The target is a methyltransferase domain-containing protein from Actinomycetes.

Target sequence: MEQREGYAPGWSDDVLSMMGRRKAGDRAAFVLPFLAHAARLVDVGCGPGSITAGLAQAAPTVSVLGVDREDSQVALAREGARAAGATNVEFEQGSAYDLPVADRNVDVVFAHAVFEHLADPVRALVEFGRVLRPGGVVAVSSSDWSHAQLDPFDEEVEQALEGHYLLRRRAGGDPFMGSVLAGLVADAGFVDVVAQRADRVDMAYDELARYVGARVHAALDDSAPDATPADLEQLQRAAQAAQRWASRRGRFTQCWVEVTARWPLRTGAPPSPAPTPPAPTRRR

Starting minibinder sequence: MKIRRYGDHLLLIFRTRSGRKVEVAIFEPRPDRYYVLVEVEGEKLLRYYIGLSTRELIELIEELEEE

Predicted complex (target, then binder):
């Protein structure tokens, strides 16, 4: 644990930074290069704050704010950060559409696994632009179920997943958000947009089946008043398929698309060339 | 070429003339205005396009096929 004489400078900021990079994990690695000269970062949709605390430890000179719309998540995040000894991090309740941050007040906005759930991702990007200083960075990532790797993949797995996609769309989200995220970011006025895939193990194959089944069953029990008879029939089939799928063995690797971009240095500046290839000049 | 539909998203899968696999994800957020995300085998970064018309989309796919 701790001991004054047994620990030389190795328990310094350098050691704590290394430990924070491990907690930030592979999900936040793509934002780390932008933190070397940042003073402030906001983590939007921080959940219980494990990634947020990891970012704070990986970049001890950065003031980190985690924001989540759920007070219970904020409470968990505060407890977790105290337990991890992360001192350059705070948490607040807030919305991706109305962050508790003043105009032009942060250097980096980070959001992992948020955009696929948003009914209005454009409005969130406008808000991210509001809080960023000129030249500030957005770093966002979303899953893309169109590139999920499932083996085996057959009609049973597909039928279950179609129920999951239906529920995501009914909630106003997009299960294929990773495919449009770079376009949305560029269209919102961000420049120097860079996108890449990152394949990740989100959960075990059978865990996914149980997760999908639980989501579909909850929706059927809720008796959603705006569901059509066809939607209900699809959800019932998905529930049966997920139940049969849950006893099967297999592999699941989720596709994530990671996007970084910069807020322009000045209003009205010509757009910087897109990475490869640039956006067409007749976008509109 | 394979074509798959994912709701309002279309995925095209093919190989270029040089034999590289290409996946093109297409979304039309506004009429005749496409967002396109392209993955090319061997390239680490994804290519993206916004505001393409249908004609420009066809030209892009044709250019990709010739790579």
């Amino acid at each position: 644990m701790e001991q004054r004489e047994g620990y030389a400078p190795g328990w310094s900021d350098d050691v704590l930074s290394m430990m924070g990079r491990r907690k930030a994990g592979d999900r936040a690695a793509f934002v780390l290069p932008f933190l070397a000269h940042a003073a402030r970062l906001v983590d939007v949709g921080c959940g219980p704050g494990s990634i947020t605390a990891g970012l704070a430890q990986a970049a001890p000179t950065v003031s980190v704010l985690g924001v989540d719309r759920e007070d219970s998540q904020v409470a968990l995040a505060r407890e977790g950060a105290r337990a991890a000894g992360a001192t350059n991090v705070e948490f607040e309740q807030g919305s991706a559409y109305d962050l508790p941050v003043a105009d032009r007040n942060v250097d980096v906005v980070f959001a992992h696994a948020v955009f696929e759930h948003l009914a209005d991702p454009v409005r969130a990007l406008v808000e991210f632009g509001r809080v960023l200083r000129p030249g500030g960075v957005v770093a966002v990532s979303s899953s893309d179920w169109s590139h999920a790797q499932l083996d085996p993949f057959d009609e049973e797995v597909e039928q279950a997943l179609e129920g999951h996609y239906l529920l995501r769309r009914r909630a106003g989200g997009d299960p294929f958000m990773g495919s449009v995220l770079a376009g949305l970011v560029a269209d919102a006025g961000f420049v120097d947009v860079v996108a890449q895939r990152a394949d990740r193990v989100d959960m075990a194959y059978d865990e996914l089946a149980r997760y999908v089944g639980a989501r579909v069953h909850a929706a059927l029990d809720d008796s959603a008043p705006d569901a059509t008879p066809a939607d209900l029939e699809q959800l019932q089939r998905a529930a049966q398929a997920a139940q049969r799928w849950a006893s099967r063995r297999g592999r699941f690797t989720q596709c994530w698309v990671e996007v970084t971009a910069r807020w322009p240095l000045r209003t009205g500046a010509p757009p910087s060339p897109a990475p490869t290839p640039p956006a067409p000049t007749r976008r509109r | 070429m394979k074509i798959r539909r994912y709701g309002d998203h279309l995925l095209l899968i093919f190989r270029t003339r040089s034999g590289r696999k290409v996946e093109v994800a297409i979304f039309e957020p506004r009429p005749d205005r496409y967002y396109v995300l392209v993955e090319v085998e061997g390239e680490k970064l994804l290519r993206y396009y916004i505001g393409l018309s249908t004609r420009e989309l066809i030209e892009l796919i044709e250019e990709l096929e010739e790579e």

Every structure and every effect on binding described here is a computed estimate, not a measurement.

The first design makes the substitution Y35A in the starting sequence, which serves as the template until a design betters it. Y35, on the binder's fourth strand, lies against the target's helical residues V180, G183, L184 and D187, and hydrogen bonds to D187. Y35A is predicted to destabilize the complex severely, and the template is kept. The variant has no reliable placement on the target. Alanine gives up both the broad ring and its hydroxyl, so it probably leaves this helical surface uncovered and D187 without one of its partners.

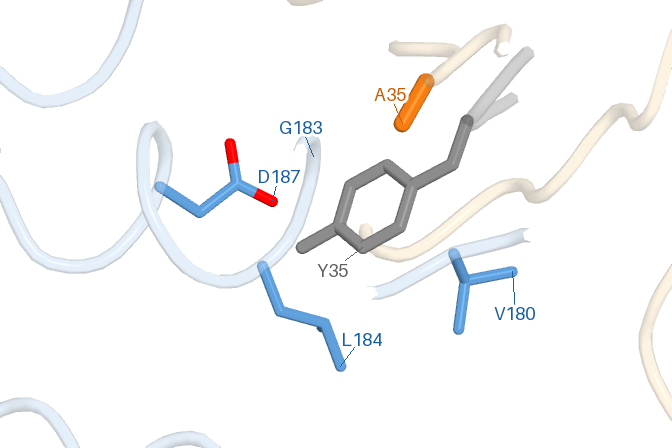
Y35A near the target's V180, G183, L184 and D187, with the old side chain in gray, the new one in orange and target residues in blue. Only one of the repeated predictions is pictured each time, with dashes for its possible hydrogen bonds; a bond that most other predictions lack is treated as absent in the text.

The next design carries Y48W, on the binder's fifth strand, where the tyrosine rests on the target's A182, A186 and V193. The Y48W variant is thought to be far less able to bind the target, and it is set aside. Its position in the complex is uncertain. Tryptophan is still aromatic, but its larger double ring may not fit a patch of small nonpolar side chains that accommodates tyrosine.

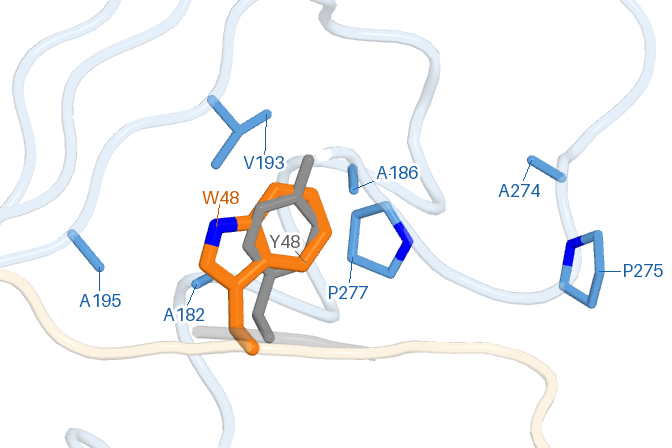
Y48W with nearby target residues, including A182, A186 and V193.

Y6Q, D8E and L46D are then made together. Y6, on the binder's first strand, contacts the target's S146 and F176, while the loop residue D8 only grazes the target's R169. L46, in another binder loop, forms a backbone hydrogen bond with the target's A195 and nestles against A195, Q196, R197 and V257. The modelled interface after these substitutions is much less stable, so the template stands. No dependable arrangement of the complex emerges. Losing the ring at position 6 and putting a charge in place of a well-packed leucine are both plausible causes, but this design cannot separate them.

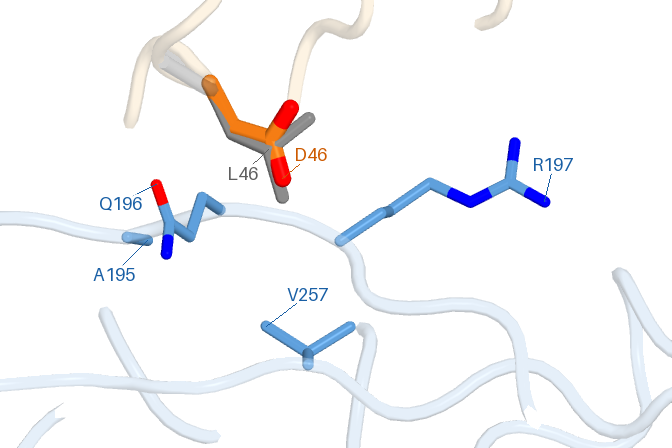
L46D overlaid on the template's pose, beside the target's A195, Q196, R197 and V257.

R33H changes a residue on the binder's fourth strand that has no consistent contact with the target. Predicted binding with R33H worsens sharply, and arginine stays. The variant cannot be placed with confidence, and the contacts do not explain why. Arginine might support the binder's own fold or charge balance, but that is conjecture.

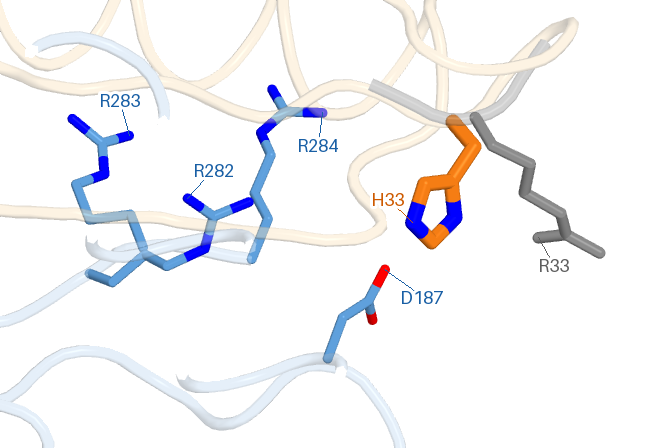
R33H with the target's D187, R282, R283 and R284.

K44I replaces a binder loop lysine that only brushes the target's Q196. Compared with the template, K44I is expected to produce far looser binding, and it is not carried forward. Again the binding geometry is unresolved. So faint a contact hardly accounts for the result, though the loop leading into L45 and L46 may be sensitive to a stiffer residue such as the branched isoleucine.

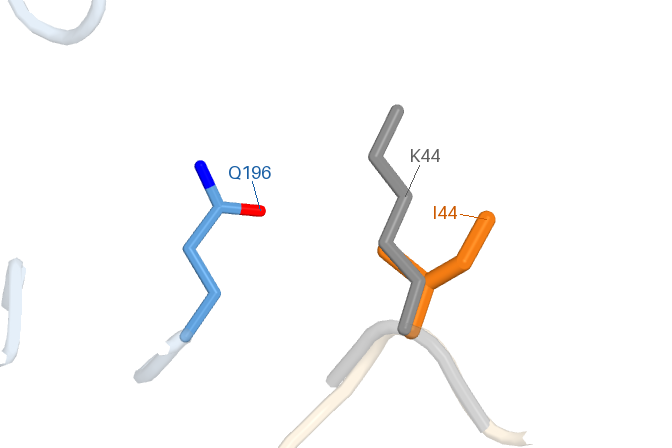
K44I overlaid on the template's pose, beside the target's Q196.

E39D shortens an acidic side chain on the binder's fourth strand. The glutamate lies along the target's R197 and forms a salt bridge with it. E39D is predicted to stabilize the complex, and this design becomes the template. Aspartate keeps the salt bridge without the accompanying packing, while elsewhere the binder's R30 loses its salt bridge to the target's D187. The gain therefore does not come from added contacts. A shorter, less flexible side chain may hold the same charge near R197 at a lower cost in motion.

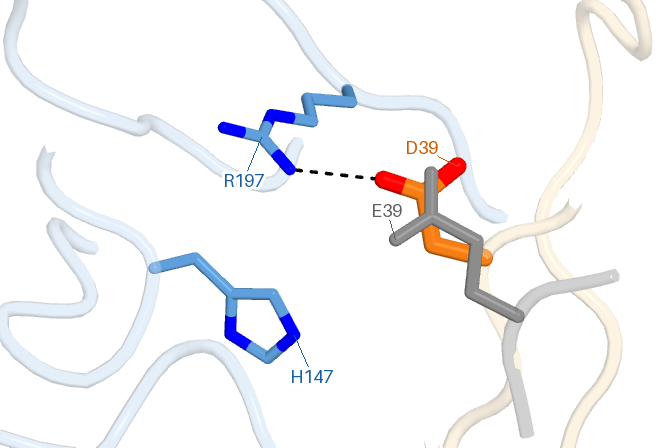
E39D with the target's H147 and R197.

On this template, P29S alters a residue on the binder's third strand that makes no lasting contact with the target. The P29S variant is thought to be better able to bind the target, and it is adopted, with D39 retained. Serine makes no lasting contact either, so any explanation is indirect. Proline restricts the backbone and lacks an amide hydrogen, and replacing it may let the strand settle into a more suitable shape.

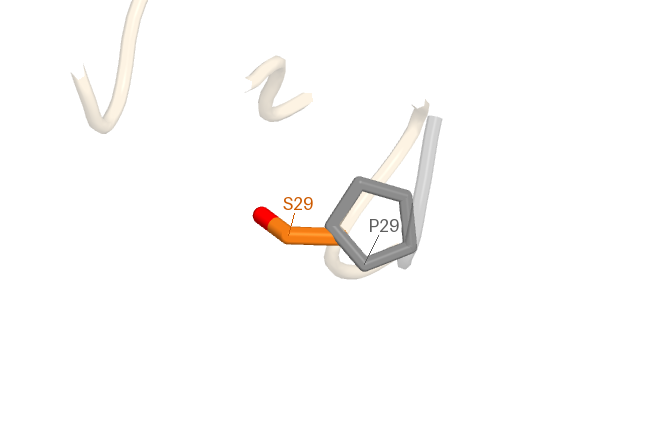
P29S, with no target residue close enough to be drawn.

The following design combines D8E, A25S and I50V. In the current template, the binder's D8 has no steady partner, and A25, on the third strand, lightly touches the target's H147 and S179. I50, on the fifth strand, sits against the target's G183, A186 and D187. The modelled interface after these substitutions is more stable, and all three pass into the template. E8 now just reaches the target's R169, S25 keeps the same light contacts, and the smaller V50 rests on G183 alone. The binder's H9 also gains a hydrogen bond to the target's S179. A subtle reseating of the binder could underlie the gain, but no single substitution can take the credit.

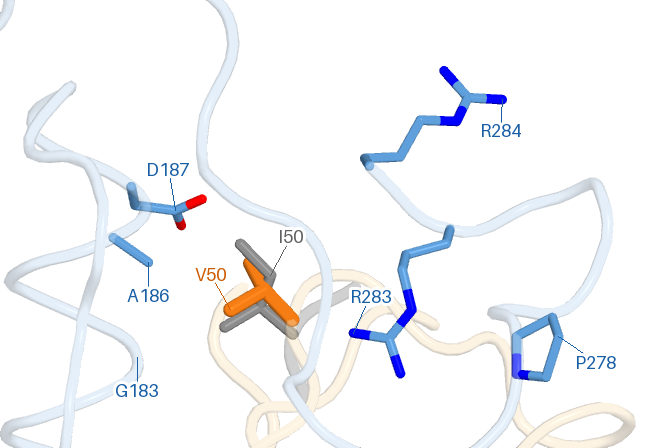
I50V with nearby target residues, including G183, A186 and D187.

D39E, Y49Q and G51D come next. The binder's D39 forms the salt bridge to the target's R197, while Y49 and G51, on the fifth strand, have no persistent target contacts in this template. Predicted binding with this combination worsens greatly, and the template is unchanged. E39 still pairs with R197 and Q49 finds no partner, but D51 brings a negative charge close to the target's D187, and the binder shifts position. Repulsion between these acids is a likely contributor. The design also undoes the favorable E39D, so the loss cannot be assigned to G51D alone.

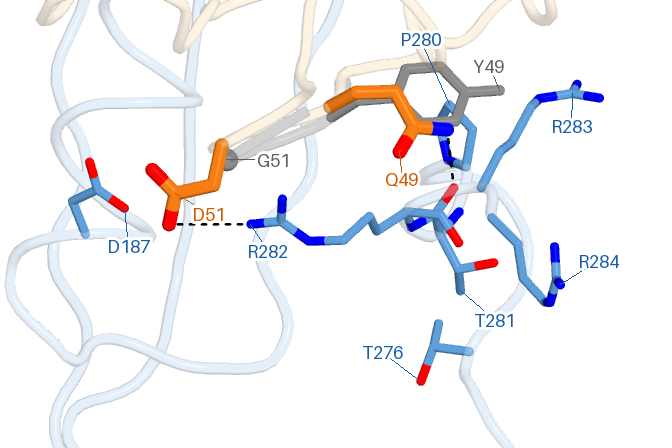
Y49Q and G51D with nearby target residues, including D187, P280 and R283.

Another design joins S25Y, D39E and K44P. The binder's S25 skims the target's H147 and S179, D39 pairs with the target's R197, and K44 makes glancing contact with the target's Q196. Relative to the template, these substitutions are expected to produce much looser binding, and none is kept. The complex has no trustworthy geometry. Tyrosine may be too bulky for a site that takes alanine or serine, proline may distort the loop, and glutamate has already fared worse than aspartate at position 39. Their separate shares are unknown.

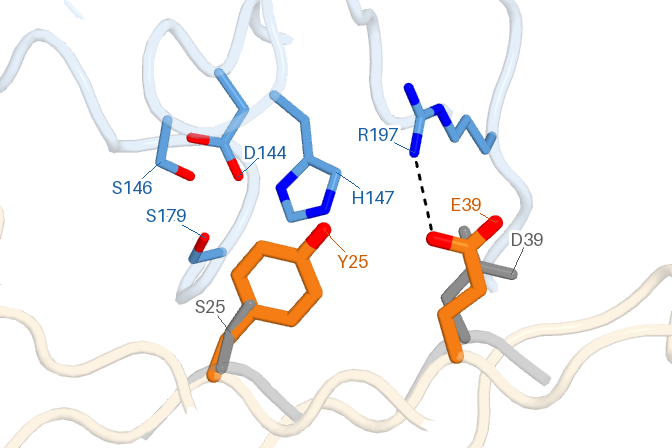
S25Y and D39E with nearby target residues, including H147, S179 and R197.

H9W enlarges a residue on the binder's second strand. The histidine hydrogen bonds to the target's D174 and S179 and fits against D174, F176 and V180. H9W is predicted to destabilize the complex greatly, so histidine is retained. The variant finds no well-defined position on the target. Histidine's compact ring has two nitrogens available for hydrogen bonding, and tryptophan probably can neither reproduce that pattern nor fit the same space.

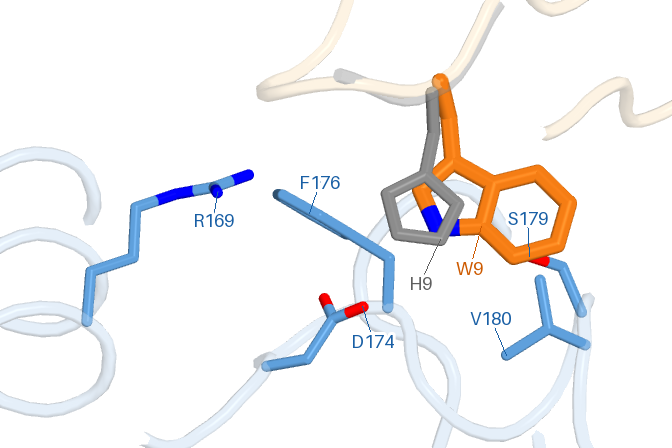
H9W overlaid on the template's pose, beside the target's R169, D174, F176, S179 and V180.

R33H, L46A and V50A are tested together. The binder's R33 has no regular target contact, V50 rests on the target's G183, and L46 holds its backbone hydrogen bond to the target's A195 while contacting A195, Q196, R197 and V257. This variant is thought to be far less able to bind the target, and the template remains. H33 grazes the target's D187, and A50 still meets G183. A46 keeps the backbone bond but touches only A195. The binder shifts, bringing its L37, D39 and K44 against the target's V257, R197 and Q196, respectively. These new contacts apparently do not compensate. The lost leucine packing may matter, although R33H was strongly unfavorable by itself on the starting sequence.

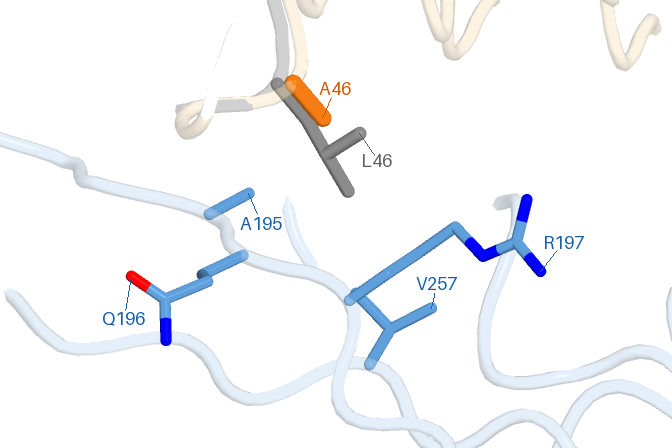
L46A with the target's A195, Q196, R197 and V257.

Y6T acts on the binder's first strand, where the tyrosine lies against the target's S146 and F176 and, in this template, has a backbone hydrogen bond with the target's R169. The modelled interface after Y6T is far less stable, and tyrosine stays. Threonine keeps only the contact with F176, and the binder moves. Its S25 gains a hydrogen bond to the target's H147, but its H9 loses both the packing against D174 and the hydrogen bond to S179. The tyrosine ring thus seems to help position neighboring residues, which fits the poor result of the earlier design containing Y6Q.

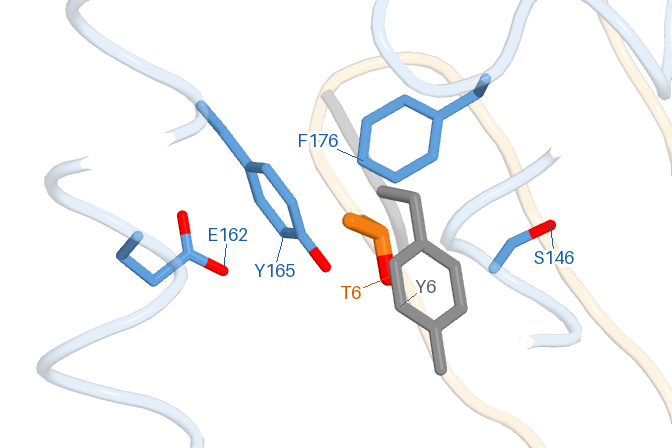
Y6T with the target's S146, E162, Y165 and F176.

E8Q removes the charge from a binder loop residue that only just reaches the target's R169. Predicted binding with E8Q holds at about the same level, so the template keeps E8. Glutamine has no steady target contact, which suggests that the charge and the faint approach to R169 contribute little.

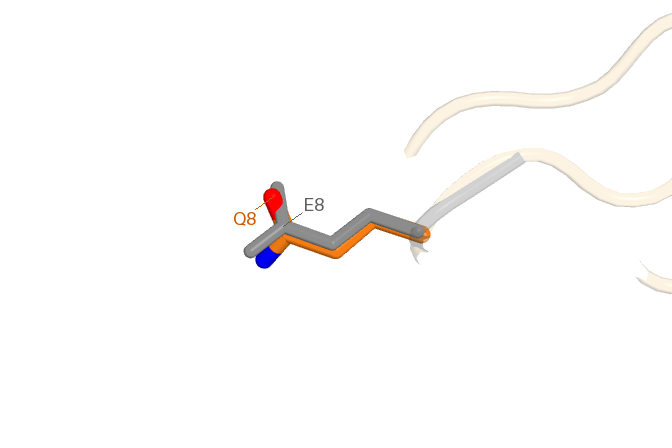
E8Q, with no target residue close enough to be drawn.

The best design overall carries D8E, A25S, P29S, E39D and I50V. It is predicted to bind far better than the starting sequence, and its interface is modelled with confidence.

Final sequence: MKIRRYGEHLLLIFRTRSGRKVEVSIFESRPDRYYVLVDVEGEKLLRYYVGLSTRELIELIEELEEE

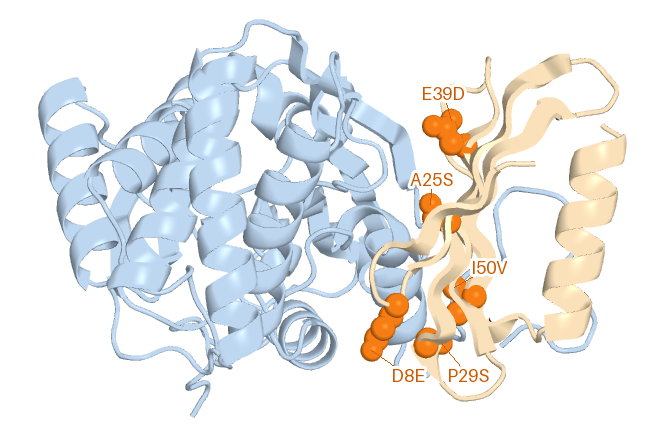
The whole final complex, with the target in pale blue, the binder in pale orange and the side chains that differ from the start as orange spheres.

For this target, the predictions favor a binder whose strands present closely fitted rings. Binder Y6 covers the target's S146 and F176, H9 hydrogen bonds to the target's D174 and S179, Y35 spans the target helix from V180 to D187, and Y48 rests on the target's A182 and V193. Shrinking Y6 or Y35 is disfavored, as is enlarging H9 or Y48 to tryptophan. Binder L46 pairs its backbone with the target's A195 and packs toward V257, and leucine looks the safest choice there, although it was only replaced in combinations. The binder's L11, E23, F27, L37, L45 and L52 also make contacts, but their preferences are untested.

The predictions also favor a short acid at binder position 39 facing the target's R197, and serine over proline at 29. Small residues at 25 and valine at 50 are compatible with the interface, and position 8 accepts glutamate or glutamine. An added acid near the target's D187 and bulk at binder position 25 appear risky, on evidence from combined substitutions. Finally, the predictions favor keeping the binder's R33 and K44, even though they have little contact with the target.